The target is the putative B3 domain-containing protein At3g28853 from Brassicaceae.

Target sequence: MADNIDLELSLQTNHSMIINKRLTQSDVDYNNRLHLPKREFEQFILPEMEWELVMNLRNSVEVIVKDVNGNEYHVTLVKYQNGHYYFMGKWMDIVRAKGYKRDDEISLLWDKSNEVFYII

Starting minibinder: MSTEQRVRMLRQRIIVVQGLAKIQADEALRRGGGGEEEAARIRRKAARDVARLRRRLAAAERQLRREQQ

Co-folded model of the target and the binder:
């Protein structure tokens, strides 16, 4: 029992760097934006970003998103005045390439060393 | 978190571990210079992580079945 608790904490620490999302209709339609879960983004992703990148989120920042097949995409990451975070810009390029539909599940991870997102 | 949410989370986590391992192993092979050994290490670690996650998933699935009775 005690050993399982330590293992569970280790797995939760690894998981804490991951944003999981079930896509909404608005994430996959012509609005061309992915709404990022605010709490998880602020808790797990923001602390791993360089402060200069974080300072520019309100003015938007281009970020690289990679998939499991090695394809690179460029999207805009922004913090809106409502306090929420979005991918914008060319997000629909990813939606079309993957055939994402409402209720599909995705995961995003931030790679601090290379400053890229992975979408899985 | 509900048991249903935990089951979904564990399933997605397995997919993520496998996907990230593929990304990293492919990058290691492209680099050369010992890349095959590095790719093998990445794959073995992912297999261990997946095995642990599958055990937790099985336990969560058993709990969910109990809650639905």
């Amino acid at each position: 029992m005690a050993d399982n608790i330590d293992l569970e904490l280790s797995l939760q620490t690894n998981h804490s760097m991951i944003i999981n999302k079930r896509l909404t209709q608005s994430d996959v339609d012509y609005n061309n934006r992915l709404h990022l879960p605010k709490r998880e983004f602020e808790q797990f992703i923001l602390p791993e970003m360089e402060w200069e990148l974080v300072m520019n989120l309100r003015n938007s920042v281009e970020v690289i998103v990679k998939d499991v097949n090695g394809n690179e995409y460029h999207v805009t990451l922004v913090k809106y005045q409502n306090g929420h975070y979005y991918f914008m810009g060319k997000w629909m390029d990813i939606v079309r390439a993957k055939g994402y539909k409402r209720d599909d599940e995705i995961s995003l991870l931030w790679d601090k060393s290379n400053e890229v997102f992975y979408i899985i | 978190m509900s048991t249903e949410q935990r089951v979904r989370m564990l399933r997605q986590r397995i997919i993520v571990v496998q996907g990230l391992a593929k990304i990293q192993a492919d990058e290691a092979l492209r680099r050369g210079g010992g890349g095959e050994e590095e790719a093998a290490r990445i794959r073995r670690k992912a297999a261990r992580d997946v095995a642990r996650l599958r055990r937790r998933l099985a336990a969560a699935e058993r709990q969910l079945r109990r809650e639905q009775q």

Every structure and binding outcome here is a computer prediction, not a measurement.

What does Ile15Lys + Arg56Asn do to binding? Prediction: greatly improved binding. In the binder's first helix, position 15 still only grazes target Ile120; in the second, Asn56 brushes target Asp3. The binder repositions, resting Arg8 against target Arg22, while its Gln12 meets target Ile106 and hydrogen-bonds to the Ile120 backbone. These indirect gains may explain the result. This variant becomes the working design.

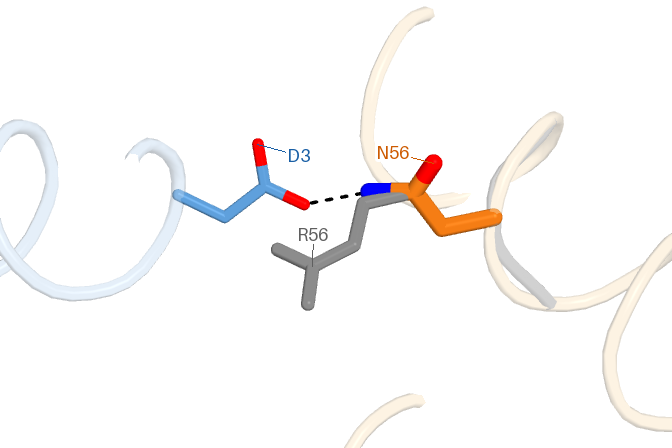
Arg56Asn near target Asp3, with the old binder overlaid on the new pose, the old side chain gray, the new orange and the target blue. The close-ups each come from a single predicted structure, whose polar contacts are dashed; some don't hold up in repeat predictions, and the text doesn't count them.

Does Arg8Glu + Lys15Tyr retain less affinity than the working design? Prediction: yes, far less. No reliable binding arrangement emerges. Reversing the binder's charge at position 8 would break its salt bridge to target Glu105, though Tyr15 may also contribute.

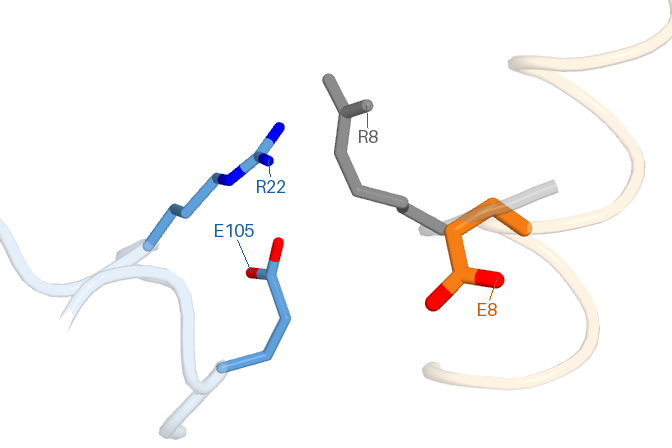
Arg8Glu with target Arg22 and Glu105.

Does Arg8Gln + Arg13Lys + Gly19Asn enhance affinity, reduce it or leave it alone? Prediction: strongly affinity-reducing. The binder cannot be placed with confidence. Gln8 lacks the charge to pair with target Glu105, and Asn19 adds bulk beside target Val68 and Ile120; either could matter.

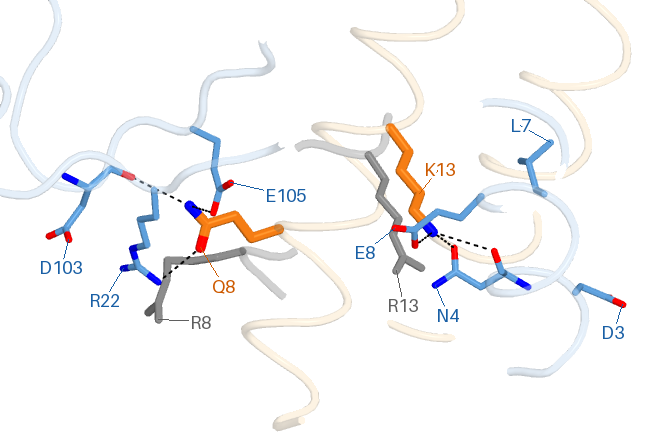
Arg8Gln + Arg13Lys with target residues including Glu8, Arg22 and Glu105.

Is binding gained or reduced with Glu27Met + Lys45Trp? Prediction: reduced. Met27 reaches target Tyr118, and Trp45, on the second helix, lies against target Leu7, Glu8, Leu11 and Gln12. However, the binder moves and its Arg8 loses packing with target Arg22. Extra contact need not mean a better fit.

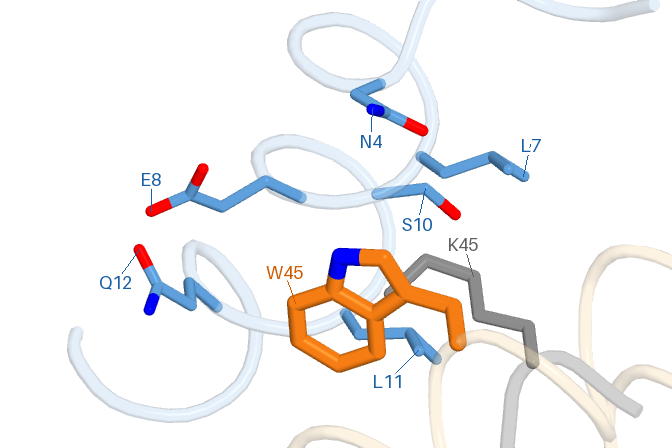
Lys45Trp with target Leu7, Glu8, Leu11 and Gln12.

How does Gln12Arg + Leu20Tyr affect binding? Prediction: essentially unchanged binding. Arg12 keeps glutamine's contacts, adding target Asn20 and a hydrogen bond to the Glu105 backbone. Tyr20 extends to target Tyr118, and binder Lys22 bonds to the target's Val68 backbone. Binder Arg8 loses its packing and salt bridge, perhaps cancelling those gains.

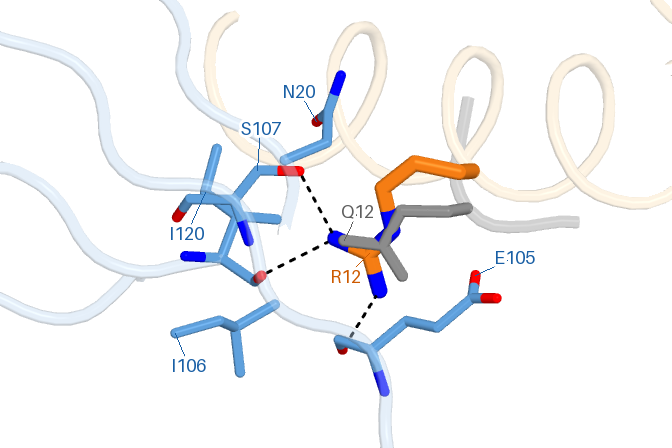
Gln12Arg with target Asn20, Glu105 and Ser107.

Does Gln12Arg + Lys45Trp hold less affinity than the working design? Prediction: no, about the same. Arg12 forms the same network, and Trp45 meets target Leu7, Glu8 and Leu11, but binder Arg8 no longer rests on target Arg22. The working design stands.

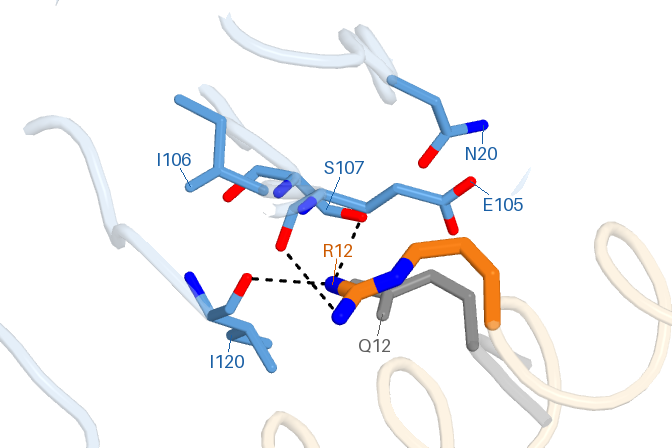
Gln12Arg with target Glu105, Ile106 and Ile120.

Is Arg8Met + Gln12Ile enhancing, reducing or neutral for affinity? Prediction: strongly affinity-reducing. No convincing complex forms. These nonpolar side chains cannot reproduce the salt bridge to target Glu105 or the hydrogen bonds to Ser107 and Ile120, a likely cause.

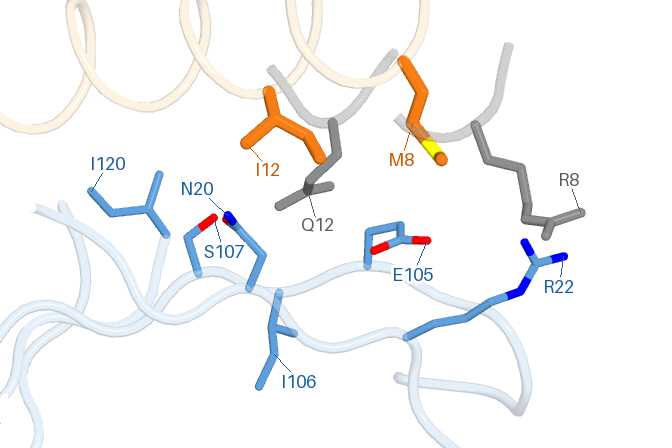
Arg8Met + Gln12Ile with target Arg22, Glu105, Ser107 and Ile120.

Is binding gained or reduced with Gln12Arg + Leu20Tyr + Lys45Trp? Prediction: gained. The binder's Arg12 network and Lys22 hydrogen bond appear again, while Arg8 gives up its packing and salt bridge. Tyr20 sits on target Leu109, and Trp45 settles on target Ser10, which lysine only grazed. Neither aromatic mutation helps when paired only with Arg12, so the benefit seems to depend on the combination. All three carry forward.

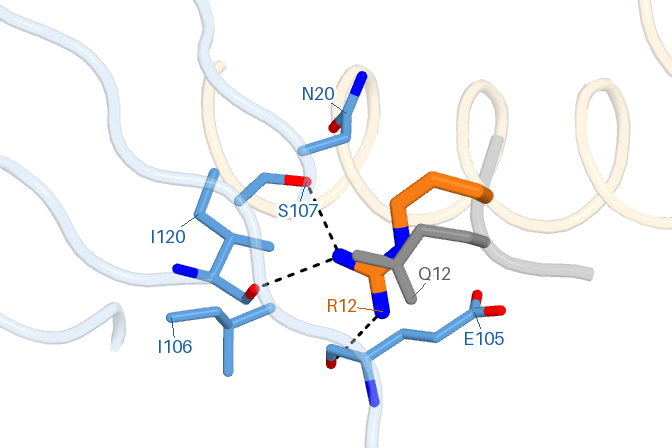
Gln12Arg with target Asn20, Glu105, Ser107 and Ile120.

What does Gly19Ile + Lys22Arg + Trp45Glu do to binding? Prediction: severely impaired binding. Ile19 presses against target Val68 and Ile120, but Arg22 drops the hydrogen bond to target Val68, and Glu45 leaves target Ser10. The binder also shifts and loses part of its Arg12 network, possibly pushed by the bulk replacing glycine.

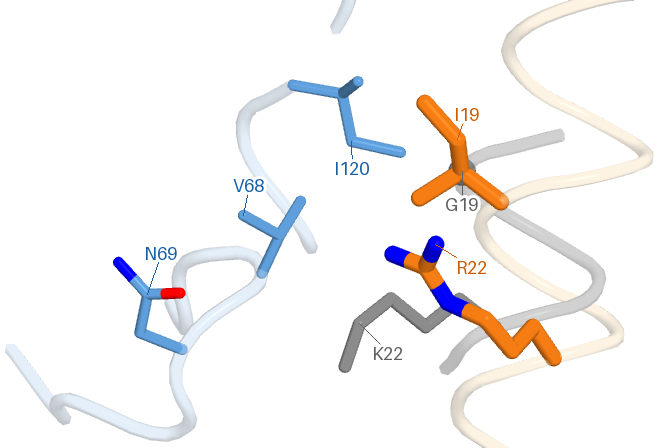
Gly19Ile + Lys22Arg with target Val68, Asn69 and Ile120.

Does Arg12Met + Gly19Lys + Arg52Asn retain less affinity than the working design? Prediction: yes, much less. The binder's placement becomes uncertain. Met12 cannot supply arginine's hydrogen bonds, and Lys19 may crowd target Val68 and Ile120. The replaced Arg52 only skimmed target Leu11.

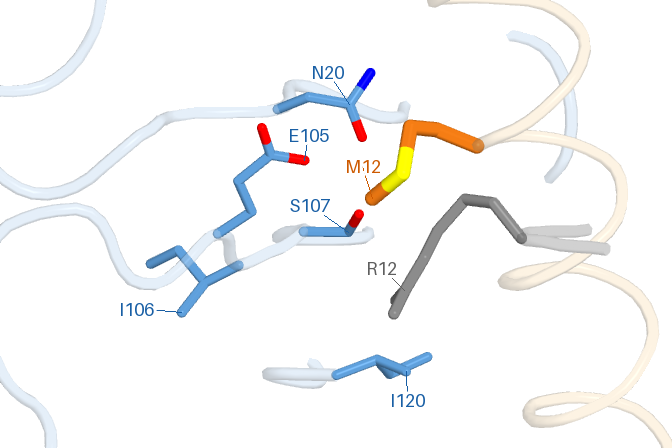
Arg12Met with target Glu105, Ser107 and Ile120.

Does Val17Leu + Ile23Met enhance, reduce or preserve affinity? Prediction: strongly affinity-reducing. Binder position 17 has no lasting contact before or after, while Met23 keeps target Val68 and Tyr118 and adds Ile120. The binder moves and its Trp45 loses packing with target Ser10, but the contacts hardly explain so large a drop.

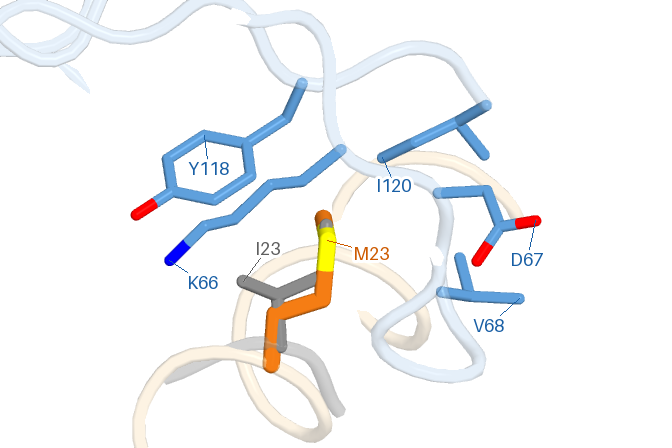
Ile23Met with target Val68, Tyr118 and Ile120.

Is binding gained or reduced with Val16Leu + Ile23Tyr + Arg55Phe? Prediction: sharply reduced. No dependable arrangement is found. Leu16 and Tyr23 may be too large for the spaces beside target Ile18 and Val68, respectively. Phe55 replaces a residue with no stable target contact.

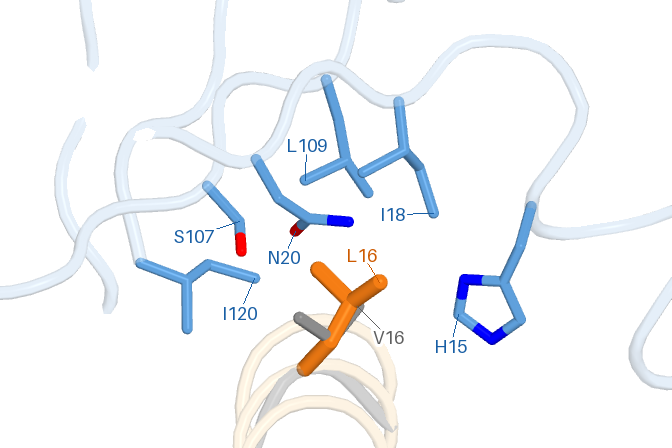
Val16Leu, overlaid on the earlier design's pose, with target Ile18, Leu109 and Ile120.

How does Arg12Leu + Arg13Asn affect binding? Prediction: greatly impaired binding. Leu12 still lies against target Asn20 and Glu105 but forfeits arginine's hydrogen bonds. Asn13 bonds to target His15, and binder Arg8 and Lys15 engage target Glu105, apparently without making up the loss.

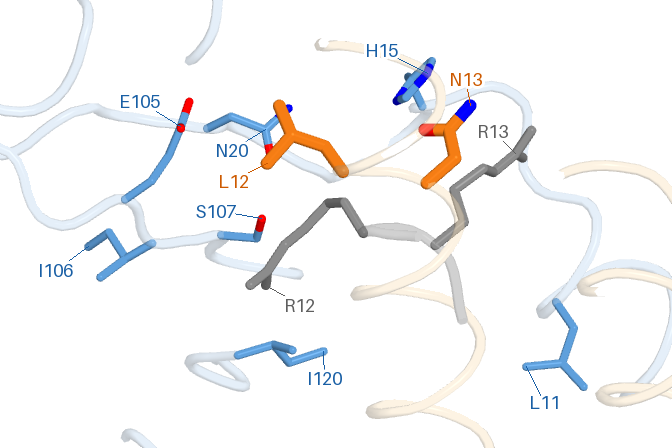
Arg12Leu + Arg13Asn with target His15, Asn20 and Glu105.

Does Ile23Thr + Arg48Ser + Leu53His keep less affinity than the working design? Prediction: yes, far less. The complex cannot be modelled reliably. Smaller, polar Thr23 probably covers target Val68 and Tyr118 poorly. Binder positions 48 and 53 had no persistent target contact, though mutating them could disturb the fold.

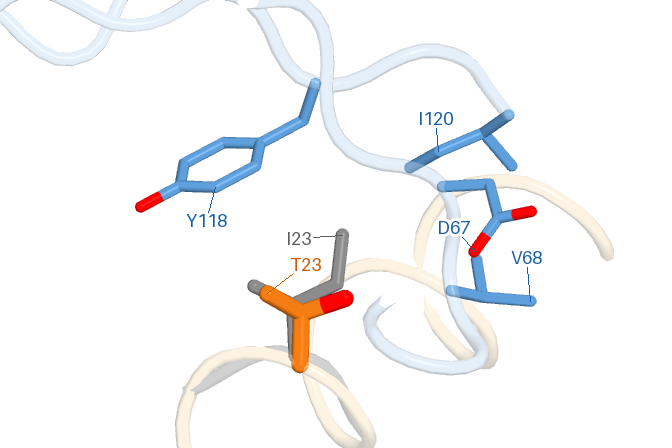
Ile23Thr, overlaid on the earlier design's pose, with target Val68 and Tyr118.

Is Glu27Met + Gly33Asp + Asp49Glu enhancing, reducing or neutral for affinity? Prediction: affinity-enhancing. Met27 makes light new contact with target Asn114 and Tyr118, while Asp33, in the loop, and Glu49, in the second helix, stay off the interface. Binder Val16 now nestles against target Thr13 and Ile18, which may help. No single mutation can be credited, and all three carry forward.

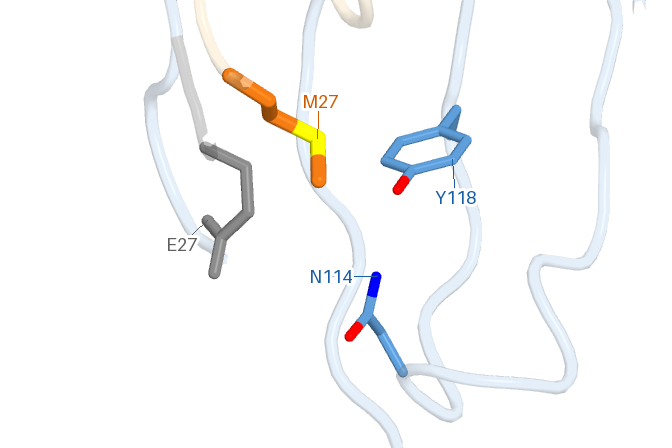
Glu27Met with target Asn114 and Tyr118.

Is binding gained or reduced with Lys15Ile + Gln24Ser? Prediction: greatly reduced. Ile15 grazes target Ile120 as lysine did, and the shorter Ser24 loses glutamine's light touch on target Leu9 and Tyr118. As the binder shifts, its Arg12 loses packing with target Asn20 and its Val16 with target Thr13 and Ile18, suggesting an indirect cost.

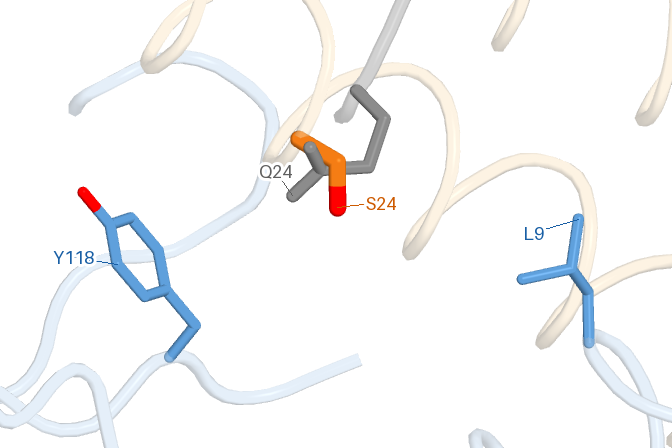
Gln24Ser with target Leu9 and Tyr118.

What does Arg13Lys + Val17Ala do to binding? Prediction: impaired binding. Lys13 touches target His15 more loosely than arginine did, and Ala17 moves against it. Binder Tyr20 trades target Leu9 and Gln12 for Leu11 and Asn14, and binder Val16 slips off target Thr13, seemingly a poorer arrangement.

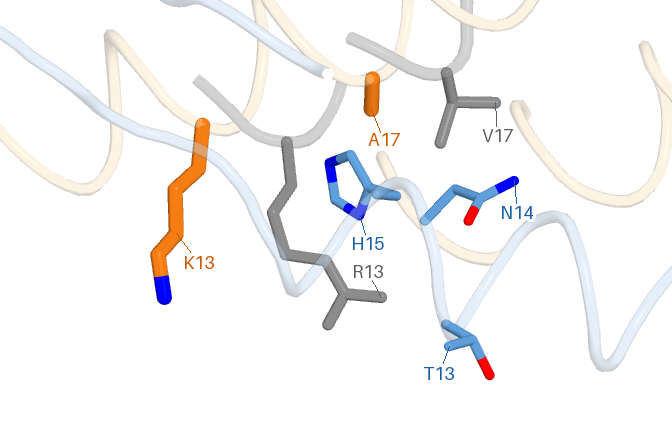
Arg13Lys + Val17Ala with target Thr13, Asn14 and His15.

Does Val16Ile + Gln24Asn + Arg41Asn retain less affinity than the working design? Prediction: yes, much less. Ile16 meets target Ser107 instead of Thr13 and Ile18, Asn24 has no lasting contact, and Asn41 merely brushes target Met1. Binder Tyr20 gains target Leu11 but loses Leu9, Gln12 and Thr13, which probably contributes.

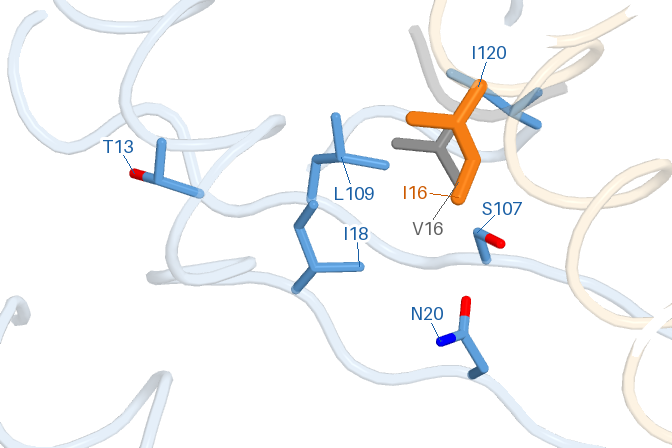
Val16Ile with target Thr13, Ile18 and Ser107.

The best design carries Gln12Arg + Ile15Lys + Leu20Tyr + Glu27Met + Gly33Asp + Lys45Trp + Asp49Glu + Arg56Asn. It is predicted to bind far better than the start, with a confidently modelled interface.

Final sequence: MSTEQRVRMLRRRIKVVQGYAKIQADMALRRGDGGEEEAARIRRWAAREVARLRRNLAAAERQLRREQQ

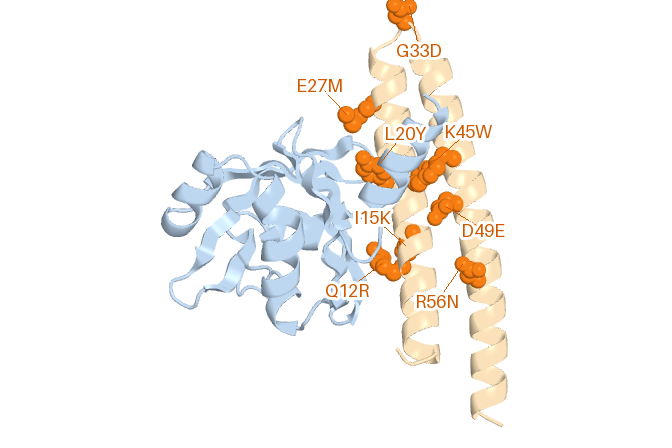
The final complex, with the target pale blue, the binder pale orange and the mutated side chains as orange spheres.

Against this target, the predictions favor a first helix that combines hydrogen bonding with closely fitted packing. Arg12 supplies the polar anchor, bonding to target Ser107 and the Glu105 and Ile120 backbones and forming a salt bridge with Glu105, while Lys22 reaches the target's Val68 backbone. Branched, nonpolar Val16 fits target Thr13 and Ile18, and Ile23 covers target Val68, Tyr118 and Ile120. Binder Met9 and Arg13 rest on target His15.

Aromatic residues at binder positions 20 and 45 are favored together, alongside Arg12. Both end up against the target helix around Leu9 and Thr13, with binder Arg48 pairing with target Asp6 nearby.

The predictions argue against nonpolar residues at binder position 12, bulk in place of Gly19, resizing Val16 or Ile23, and replacing Arg8 or Lys15. Each of those warnings comes from variants with several mutations, so it reflects a pattern rather than an isolated effect.